Designing a minibinder against an ArsR-type domain from Tessaracoccus

An arginine projects from a helix in the middle of our site, offering a long stalk to lean on and a positive tip to pair with. It belongs to the target, an HTH arsR-type domain-containing protein from unclassified Tessaracoccus.

Target sequence: MCPVKRHEIAFPPAANQLDVAAGLFRAMADPTRLLLMVALLRAELSVGELVERCGRPQSTVSRQLAVLRQAGLLTARRDGAHVHYRLTNIHVADMLTQALGHAEHLAGNLPHDHASE

Starting minibinder, 83 residues: MPETPEEVLRRVLRTGNEADIDALYQMLEEGIPKETAEELYRILVRHARRSEDTDMADDLINGLYDMGYISEEELERYYRLVQ

In silico complex, binder last:
């Protein structure tokens, strides 16, 4: 299945566009950050809710949320004393979903070893 | 000779990079005195009042709250003072 390709991306792209895109991928290049982003695919969540869902220490979650937000992958909304996080937009959600879908494909093709059971 | 939490916080506010954020949170996990936490709070308020973009300060103040260094009342006061 062909992805919807935007023929509007110039070649060569603007140099700052490449730098920004590389920064996004660097921020996503961590399993804990990917896990947090996956938890946010379906809902806005607070730090406490992310801790519960992801099973990571609160300081780890708070730290990784700061990294993700600074990279532009999350936005925050204040709800009283609590902050709720969400993925910035559908493009971030689509990028994450496509990466994980391809990763699942790659993982499904790996040879199984009986020692893993 | 080691950097203080205040020095690391100021660097996070300048750079926003992952390594500096990690360093600050490592100090918070190890534990800081109450009066140090109060100074970090004051630095964040001052920075946010000077800044058009308060995103990093907002993230860090919520981190202090989440880790138990400041109360809900102090967090709410931050938001009143800044915005």
């Amino acid at each position: 299945m062909c992805p919807v390709k935007r023929h509007e991306i110039a070649f060569p792209p603007a140099a700052n566009q490449l730098d920004v895109a590389a920064g996004l991928f660097r921020a996503m290049a961590d399993p804990t950050r990917l896990l947090l982003m996956v938890a946010l695919l379906r809902a806005e969540l607070s730090v406490g809710e992310l801790v519960e869902r992801c099973g990571r220490p609160q300081s780890t979650v708070s730290r990784q949320l700061a990294v993700l937000r600074q990279a532009g992958l999350l936005t925050a909304r204040r709800d009283g004393a609590h902050v709720h996080y969400r993925l910035t937009n559908i493009h971030v959600a689509d990028m994450l979903t496509q990466a994980l879908g391809h990763a699942e494909h790659l993982a499904g093709n790996l040879p199984h070893d009986h020692a893993s059971e | 000779m080691p950097e203080t939490p205040e020095e690391v916080l100021r660097r996070v506010l300048r750079t926003g990079n992952e390594a500096d954020i990690d360093a600050l949170y490592q100090m918070l996990e190890e534990g800081i005195p109450k009066e140090t936490a109060e100074e970090l709070y004051r630095i964040l308020v001052r920075h946010a009042r000077r800044s058009e973009d308060t995103d990093m300060a907002d993230d860090l103040i919520n981190g202090l709250y989440d880790m138990g260094y400041i109360s809900e009342e102090e967090l709410e006061r931050y938001y009143r003072l800044v915005q």

That arginine is the target's Arg63. In the starting design, binder helix 2 lies beside it, helix 4 runs from target Arg69 toward Val47 and Gln58, and helix 5 reaches target Arg78 and Ala81. All the structures and binding effects here come from computation, and none from measurement. Every change is in the binder, and each mutant is made from and compared with the parent, the best design so far.

1. What happens with E29Q/M56L/Y65W/Y79E? Result: The mutant scores far below the parent and cannot be placed reliably on the target. In the parent, Glu29 hydrogen-bonds to target Ser59, Met56 rests on target Gln70, Tyr79 leans on target Arg78, and Tyr65 only grazes target His82. With all four altered, we cannot assign the blame.

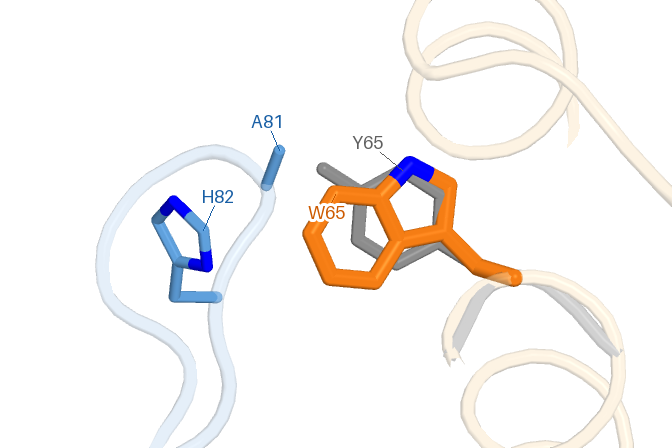
Y65W is laid onto the parent's pose, with the old side chain gray, the new one orange, and target Ala81 and His82 blue. In every panel, a dashed line is a polar contact in that particular model; a bond that most other predictions lack is treated as absent in the text.

2. How does E18W/I21V/D22M/D66K fare? Result: It is predicted to be severely damaging, and no dependable complex emerges. The binder gives up the acids that paired with target Arg33 and Arg63, shortens Ile21, and gains a lysine. Making it more positive plausibly suits this arginine-rich surface poorly.

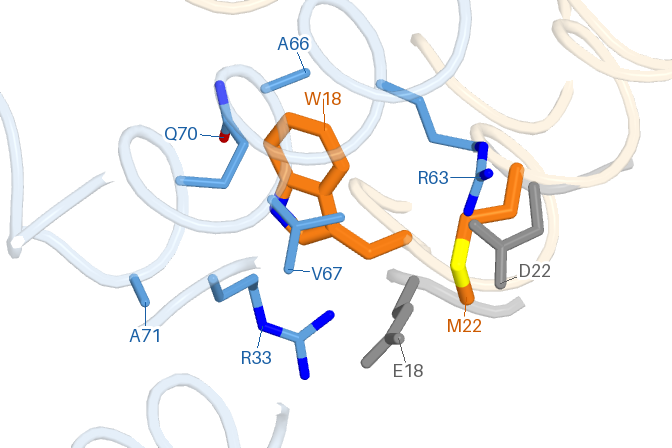
E18W/D22M is overlaid on the parent's pose near target Arg33, Arg63 and Val67.

3. What does one extra methylene do in D59E? Result: This mutant scores below the parent, and its position on the target is uncertain. Binder Asp59 lies against target Ala66 and forms a salt bridge with target Arg69. Glutamate keeps the charge, so the length of the side chain probably matters too.

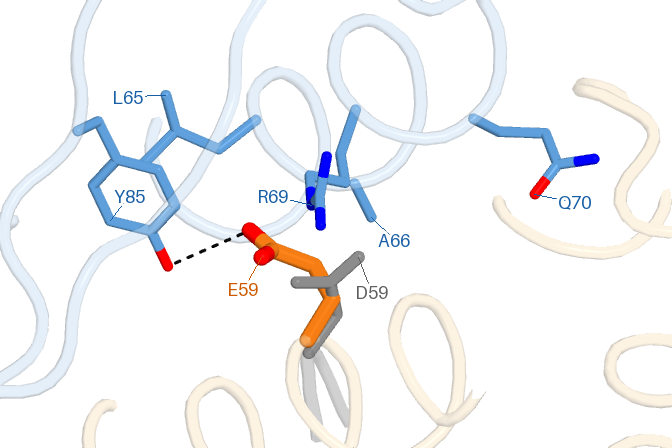
D59E is shown with target Ala66, Arg69 and Tyr85.

4. What would you expect of E29D/M56R/D59A/Q83Y? Result: It is expected to be a weaker binder, with no settled binding geometry. Binder Ala59 cannot form the salt bridge to target Arg69, and an arginine replaces the methionine that touched neighbouring target Gln70. Either could hurt, but no change is isolated.

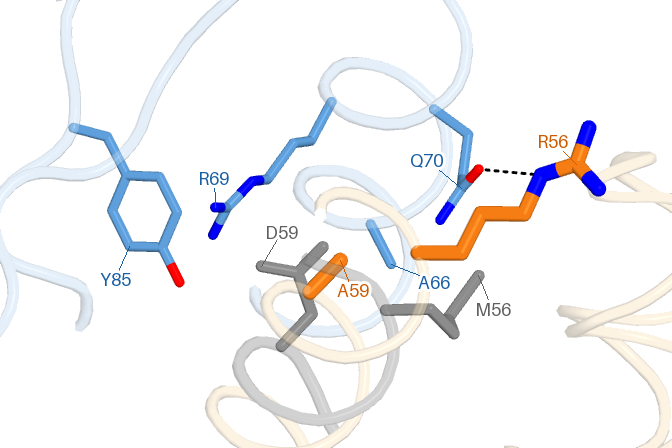
D59A/M56R appears beside target Ala66, Arg69 and Gln70.

5. And E29D on its own? Result: The change is predicted to be tolerated, scoring about level with the parent, which we keep. The shorter acid still touches and hydrogen-bonds to target Ser59. Elsewhere, binder Asp66 loses its hydrogen bond to target Ser62, with no evident net cost.

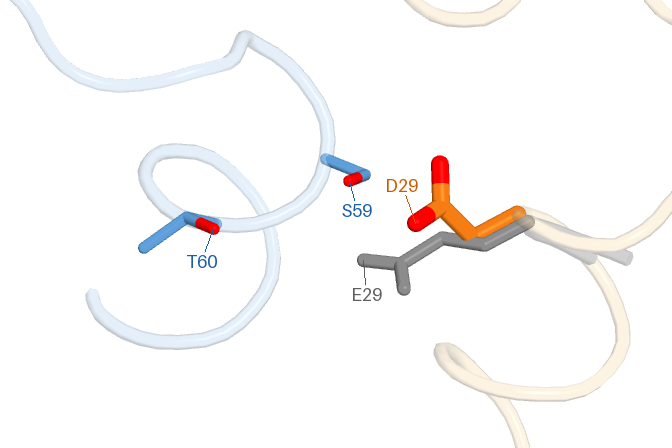
E29D is drawn with target Ser59 and Thr60.

6. What comes of exchanging one ring for another in Y25H? Result: The mutant scores far below the parent. Binder Tyr25 lies against target Ser62 and Arg63, whereas the histidine version finds no trustworthy placement. A smaller, more polar ring may cover that stretch of helix less well.

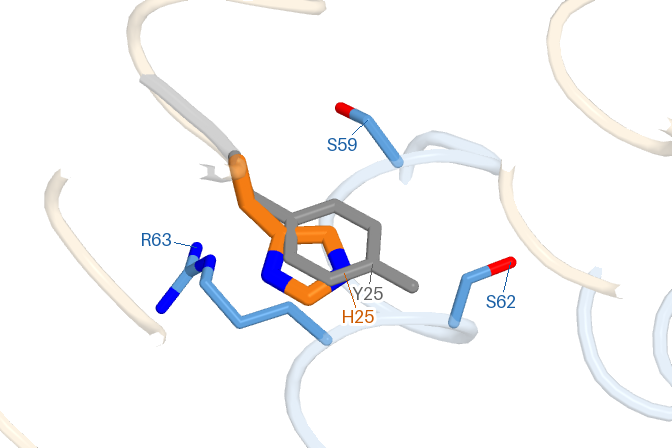
Y25H is superimposed on the parent's pose by target Ser59, Ser62 and Arg63.

7. Where does Q26D/E38Q/D66L land? Result: It is expected to be a much stronger binder, and it becomes the parent. Binder Gln26 had no steady partner, but Asp26 forms a salt bridge with target Arg63. That arginine also gains a salt bridge from binder Glu29, a backbone hydrogen bond with binder Asp22, and contact with binder Ile21. Binder Leu66 gives up aspartate's hydrogen bonds but stays against target Val47 and Gln58, while binder Gln38 remains out of contact. Better charge pairing and a greasier patch are both plausible causes, and we cannot separate them.

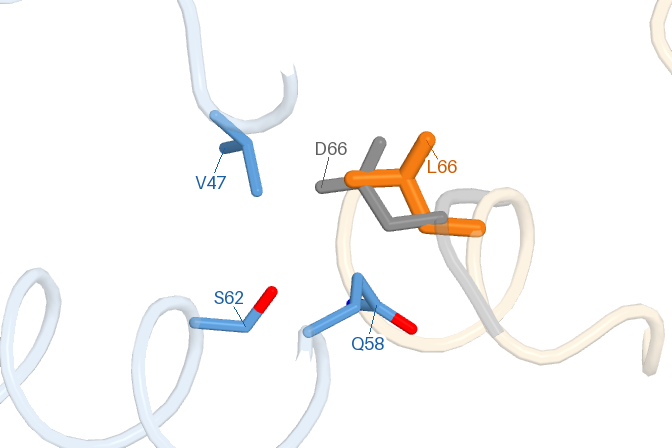
D66L is shown among target Val47, Gln58 and Ser62.

8. What does G16L/Y25K/E29D do to this parent? Result: The set is predicted to be highly damaging, leaving no credible pose. Lysine replaces the binder ring that lay on target Arg63, so like charges may repel. Binder Gly16, a loop residue that only brushed target Gln70, changes too, and the cause stays open.

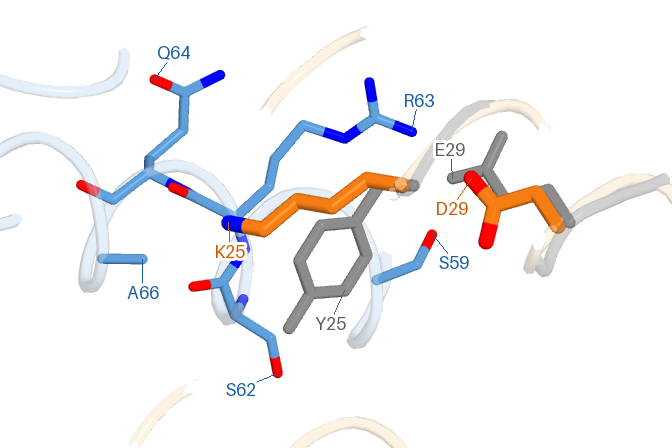
Y25K/E29D is laid onto the parent's pose near target Ser59, Ser62 and Arg63.

9. How about I21T/Y25L/E29L? Result: It scores far below the parent, and its contacts cannot be read with confidence. The parent's Ile21 covers target Arg63, Ala66 and Val67, and threonine is smaller and more polar. The binder also loses its ring at 25 and its acid at 29, so several supports around target Arg63 probably weaken together.

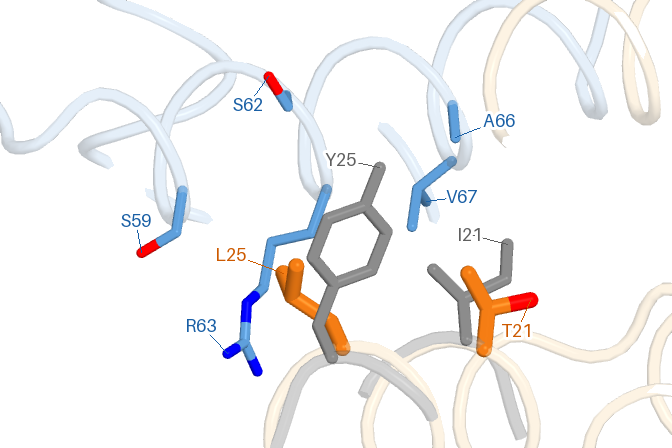
I21T/Y25L is overlaid on the parent's pose with target Ser62, Arg63, Ala66 and Val67.

10. What follows from removing a hydroxyl with Y25F? Result: We expect a weaker binder. Phenylalanine sits on target Ser62 and Arg63 just as tyrosine did. Farther off, binder Thr54 gains a hydrogen bond to target Arg78, and binder Tyr79 replaces Glu72 against target Ala81. These contacts do not explain the drop.

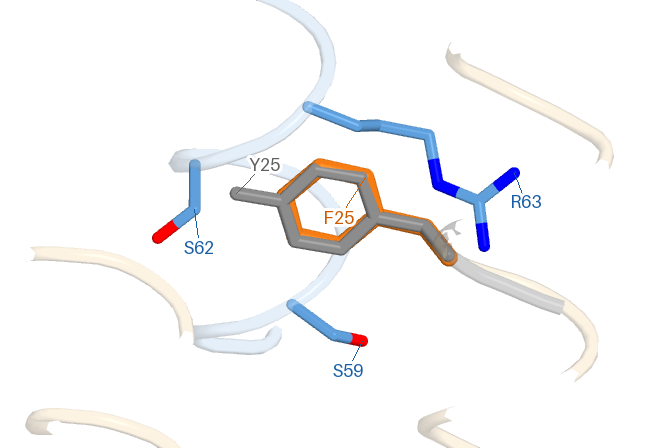
Y25F is drawn beside target Ser59, Ser62 and Arg63.

11. How does D22Q/D26Y/D58W compare? Result: The mutant scores far below the parent. Binder Trp58 finds new contact with target Arg78 and Val83, but the salt bridges from positions 22 and 26 to target Arg63 vanish. Binder Gln22 merely rests on that arginine, Tyr26 has no steady partner, and Ile21 slips off it. The added surface apparently cannot repay the lost charge pairing.

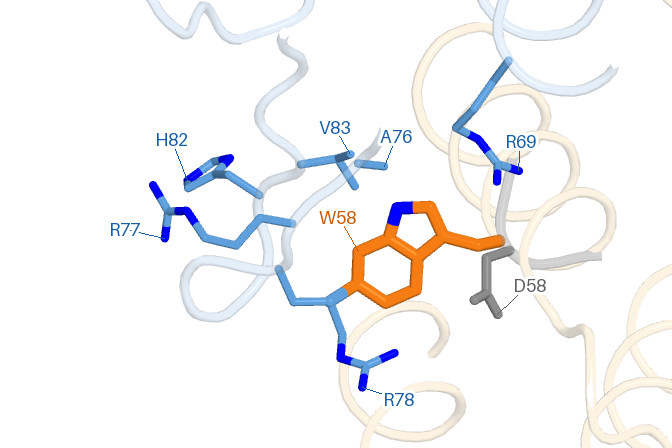
D58W appears with target Arg69, Arg78 and Val83.

12. What happens when a branch moves along the side chain, as in I21L? Result: This lone change is predicted to be very damaging. Leucine still touches target Ala66 and Val67 but leaves Arg63, which also loses its backbone hydrogen bond with binder Asp22. Binder Tyr25 picks up contact with target Ser59. Since the two isomers are similarly greasy, shape is the likely issue.

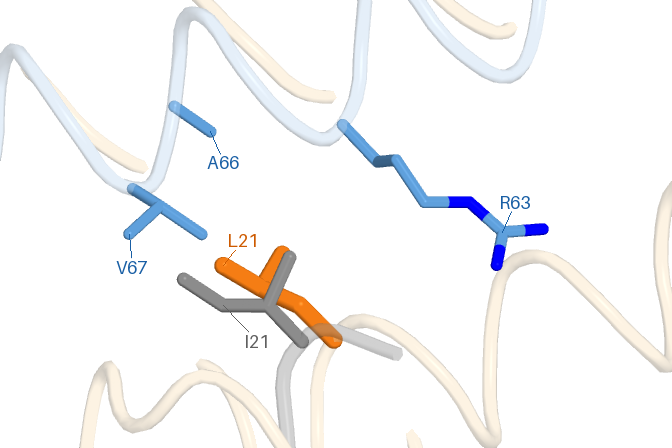
I21L is shown against target Arg63, Ala66 and Val67.

13. What is your guess for E18T/D26N/N62Y/E76R? Result: A much weaker binder is expected. Binder Tyr62 spreads over target Val47, His82 and Val83 and hydrogen-bonds to the backbone of the last. However, binder Thr18 loses the salt bridge to target Arg33, binder Asn26 offers target Arg63 only a hydrogen bond, and binder Asp59 lets go of target Tyr85. Again, lost charge pairs may outweigh new packing.

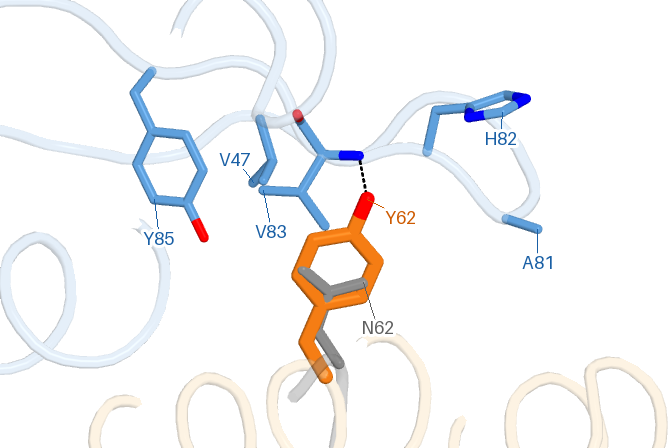
N62Y is drawn with target Val47, His82 and Val83.

14. What does N62L do? Result: It scores above the parent and is carried forward. Like asparagine, leucine lies against target Val83, so the partner is unchanged. A nonpolar side chain probably suits that valine better than an amide, which must shed water to sit there. Here the credit belongs to a single change.

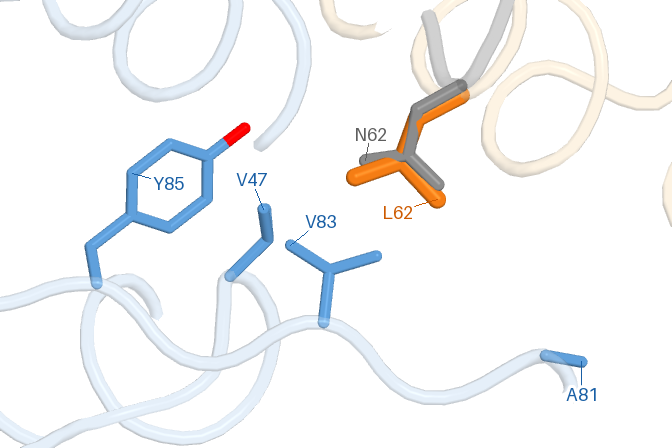
N62L appears beside target Val47, Val83 and Tyr85.

15. How does the binder respond to I21V/D55S/L62D/L66D? Result: The combination is predicted to be strongly damaging. Binder Val21 hardly reaches target Arg63, and position 55 trades its salt bridge with target Arg69 for a hydrogen bond to target Gln70. Binder Asp62 pairs with target Arg78 but leaves Val83, while binder Asp66 regains a backbone hydrogen bond with target Gln58. New polar bonds seem poor compensation for the lost bridge and nonpolar side chains.

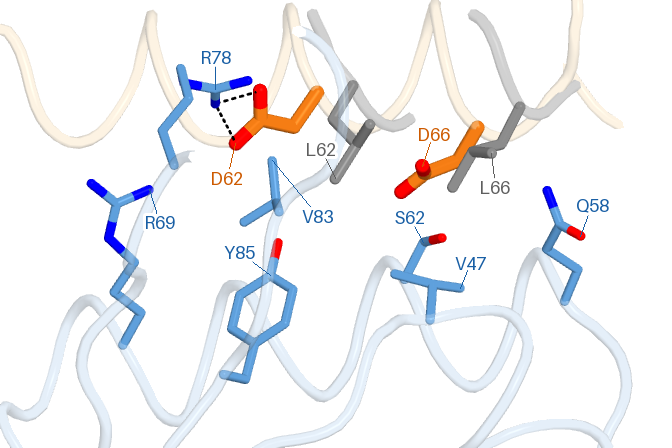
L66D/L62D is shown with target Val47, Gln58, Arg78 and Val83.

16. What about E18L/M56W/L66F/Y79F? Result: This mutant scores far below the parent and has no reliable docked arrangement. Binder Leu18 cannot form the salt bridge to target Arg33. Bulky rings also replace the methionine on target Gln70 and the leucine on target Val47 and Gln58, so crowding is possible, though unproven.

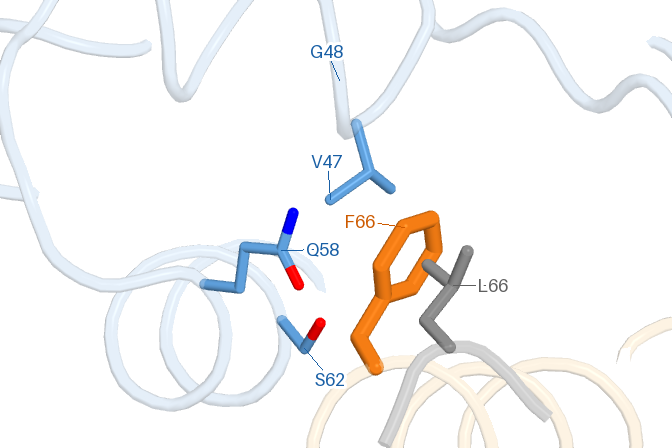
L66F is drawn near target Val47, Gly48, Gln58 and Ser62.

17. Where would you place Y25F/E29D/P33S/E76L? Result: The set is predicted to be advantageous, and it becomes the parent. Binder Phe25 stays on target Ser62 and Arg63, binder Asp29 keeps the bonds to target Ser59 and Arg63, and binder Ser33 makes no steady contact. Where binder Glu76 only skimmed the target's loop, Leu76 settles on its Gly80 and Ala81. In earlier parents Y25F alone was damaging and E29D neutral, which makes E76L a tempting explanation, but no mutant isolates it.

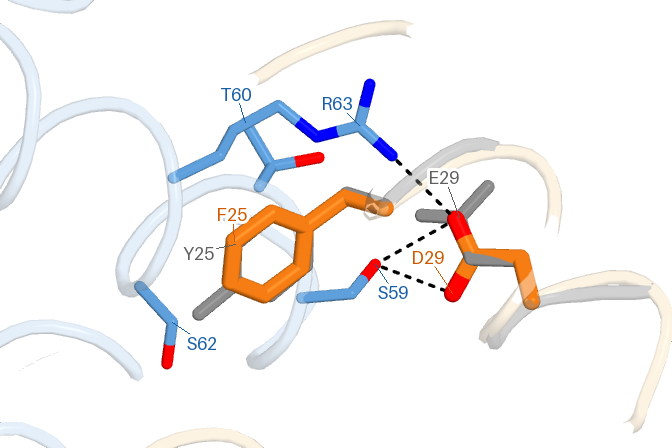
Y25F/E29D appears with target Ser59, Thr60, Ser62 and Arg63.

18. What is the effect of D29Y? Result: The mutant is expected to be a far weaker binder, and no convincing complex forms in the prediction. Binder Asp29 hydrogen-bonded to target Ser59 and paired with target Arg63. Tyrosine removes the charge and adds bulk, and either may matter at a position that accepts both acids.

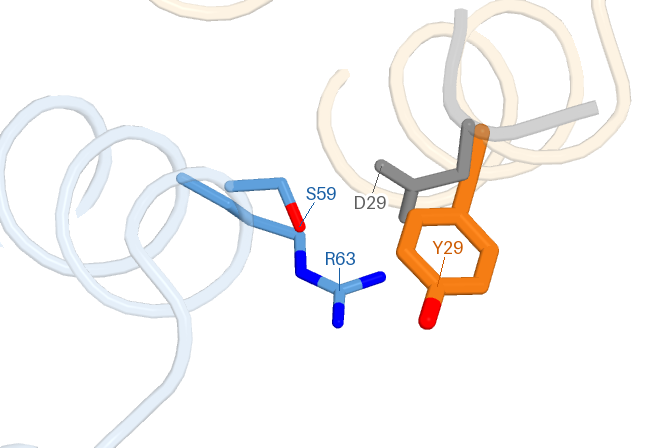
D29Y is shown beside target Ser59 and Arg63.

19. How does I21Q/D59E/L66F/E72F turn out? Result: It scores far below the parent, with its placement unresolved. Glutamine puts a polar group where binder Ile21 covered target Arg63, Ala66 and Val67, and D59E repeats a change that was damaging alone. Phenylalanines also replace the residues on target Val47 and Ala81, so the harm may be shared.

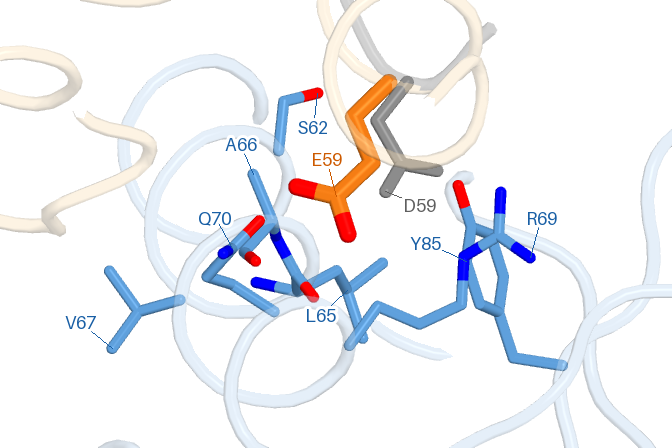
D59E is laid onto the parent's pose among target Ala66, Arg69 and Tyr85.

The best design overall is mutant 17, which carries Y25F/Q26D/E29D/P33S/E38Q/N62L/D66L/E76L relative to the start. It scores far above the starting design, and its interface is predicted with confidence.

Final sequence: MPETPEEVLRRVLRTGNEADIDALFDMLDEGISKETAQELYRILVRHARRSEDTDMADDLILGLYLMGYISEEELLRYYRLVQ

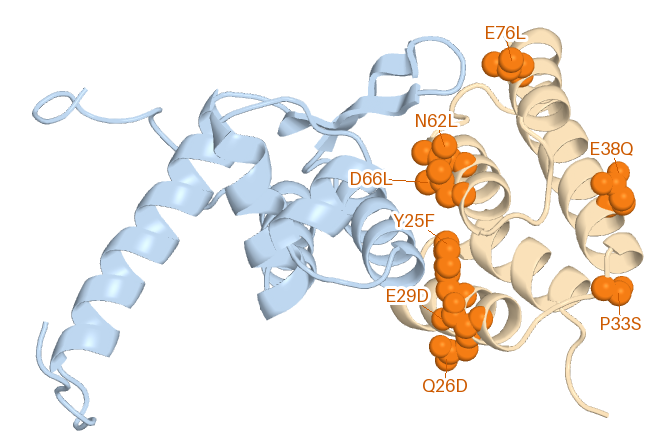
The whole final complex is shown with the target pale blue, the binder pale orange, and side chains that differ from the start as orange spheres.

So what does this target want from a binder? The predictions favor acids placed to meet its arginines. Binder Asp22, Asp26 and Asp29 surround target Arg63, binder Asp55 and Asp59 pair with target Arg69, and binder Glu18 meets target Arg33. Position 29 accepts either acid, while position 59 prefers the shorter aspartate.

They also favor well-fitted nonpolar side chains around those charges. Position 21 prefers isoleucine, against target Arg63, Ala66 and Val67. Position 25 suits a six-membered aromatic ring: the best design has phenylalanine, although tyrosine wins the direct comparison. Leucine is favored at 62, against target Val83 and Tyr85. Leucines at 66, on target Val47 and Gln58, and at 76, on target Gly80 and Ala81, have support only as members of advantageous sets.

The predictions disfavor reshaping binder Ile21, lengthening Asp59, and placing histidine at 25 or tyrosine at 29. Mutants that remove the acids paired with the target's arginines score below their parents, even when a large aromatic residue makes new contacts elsewhere.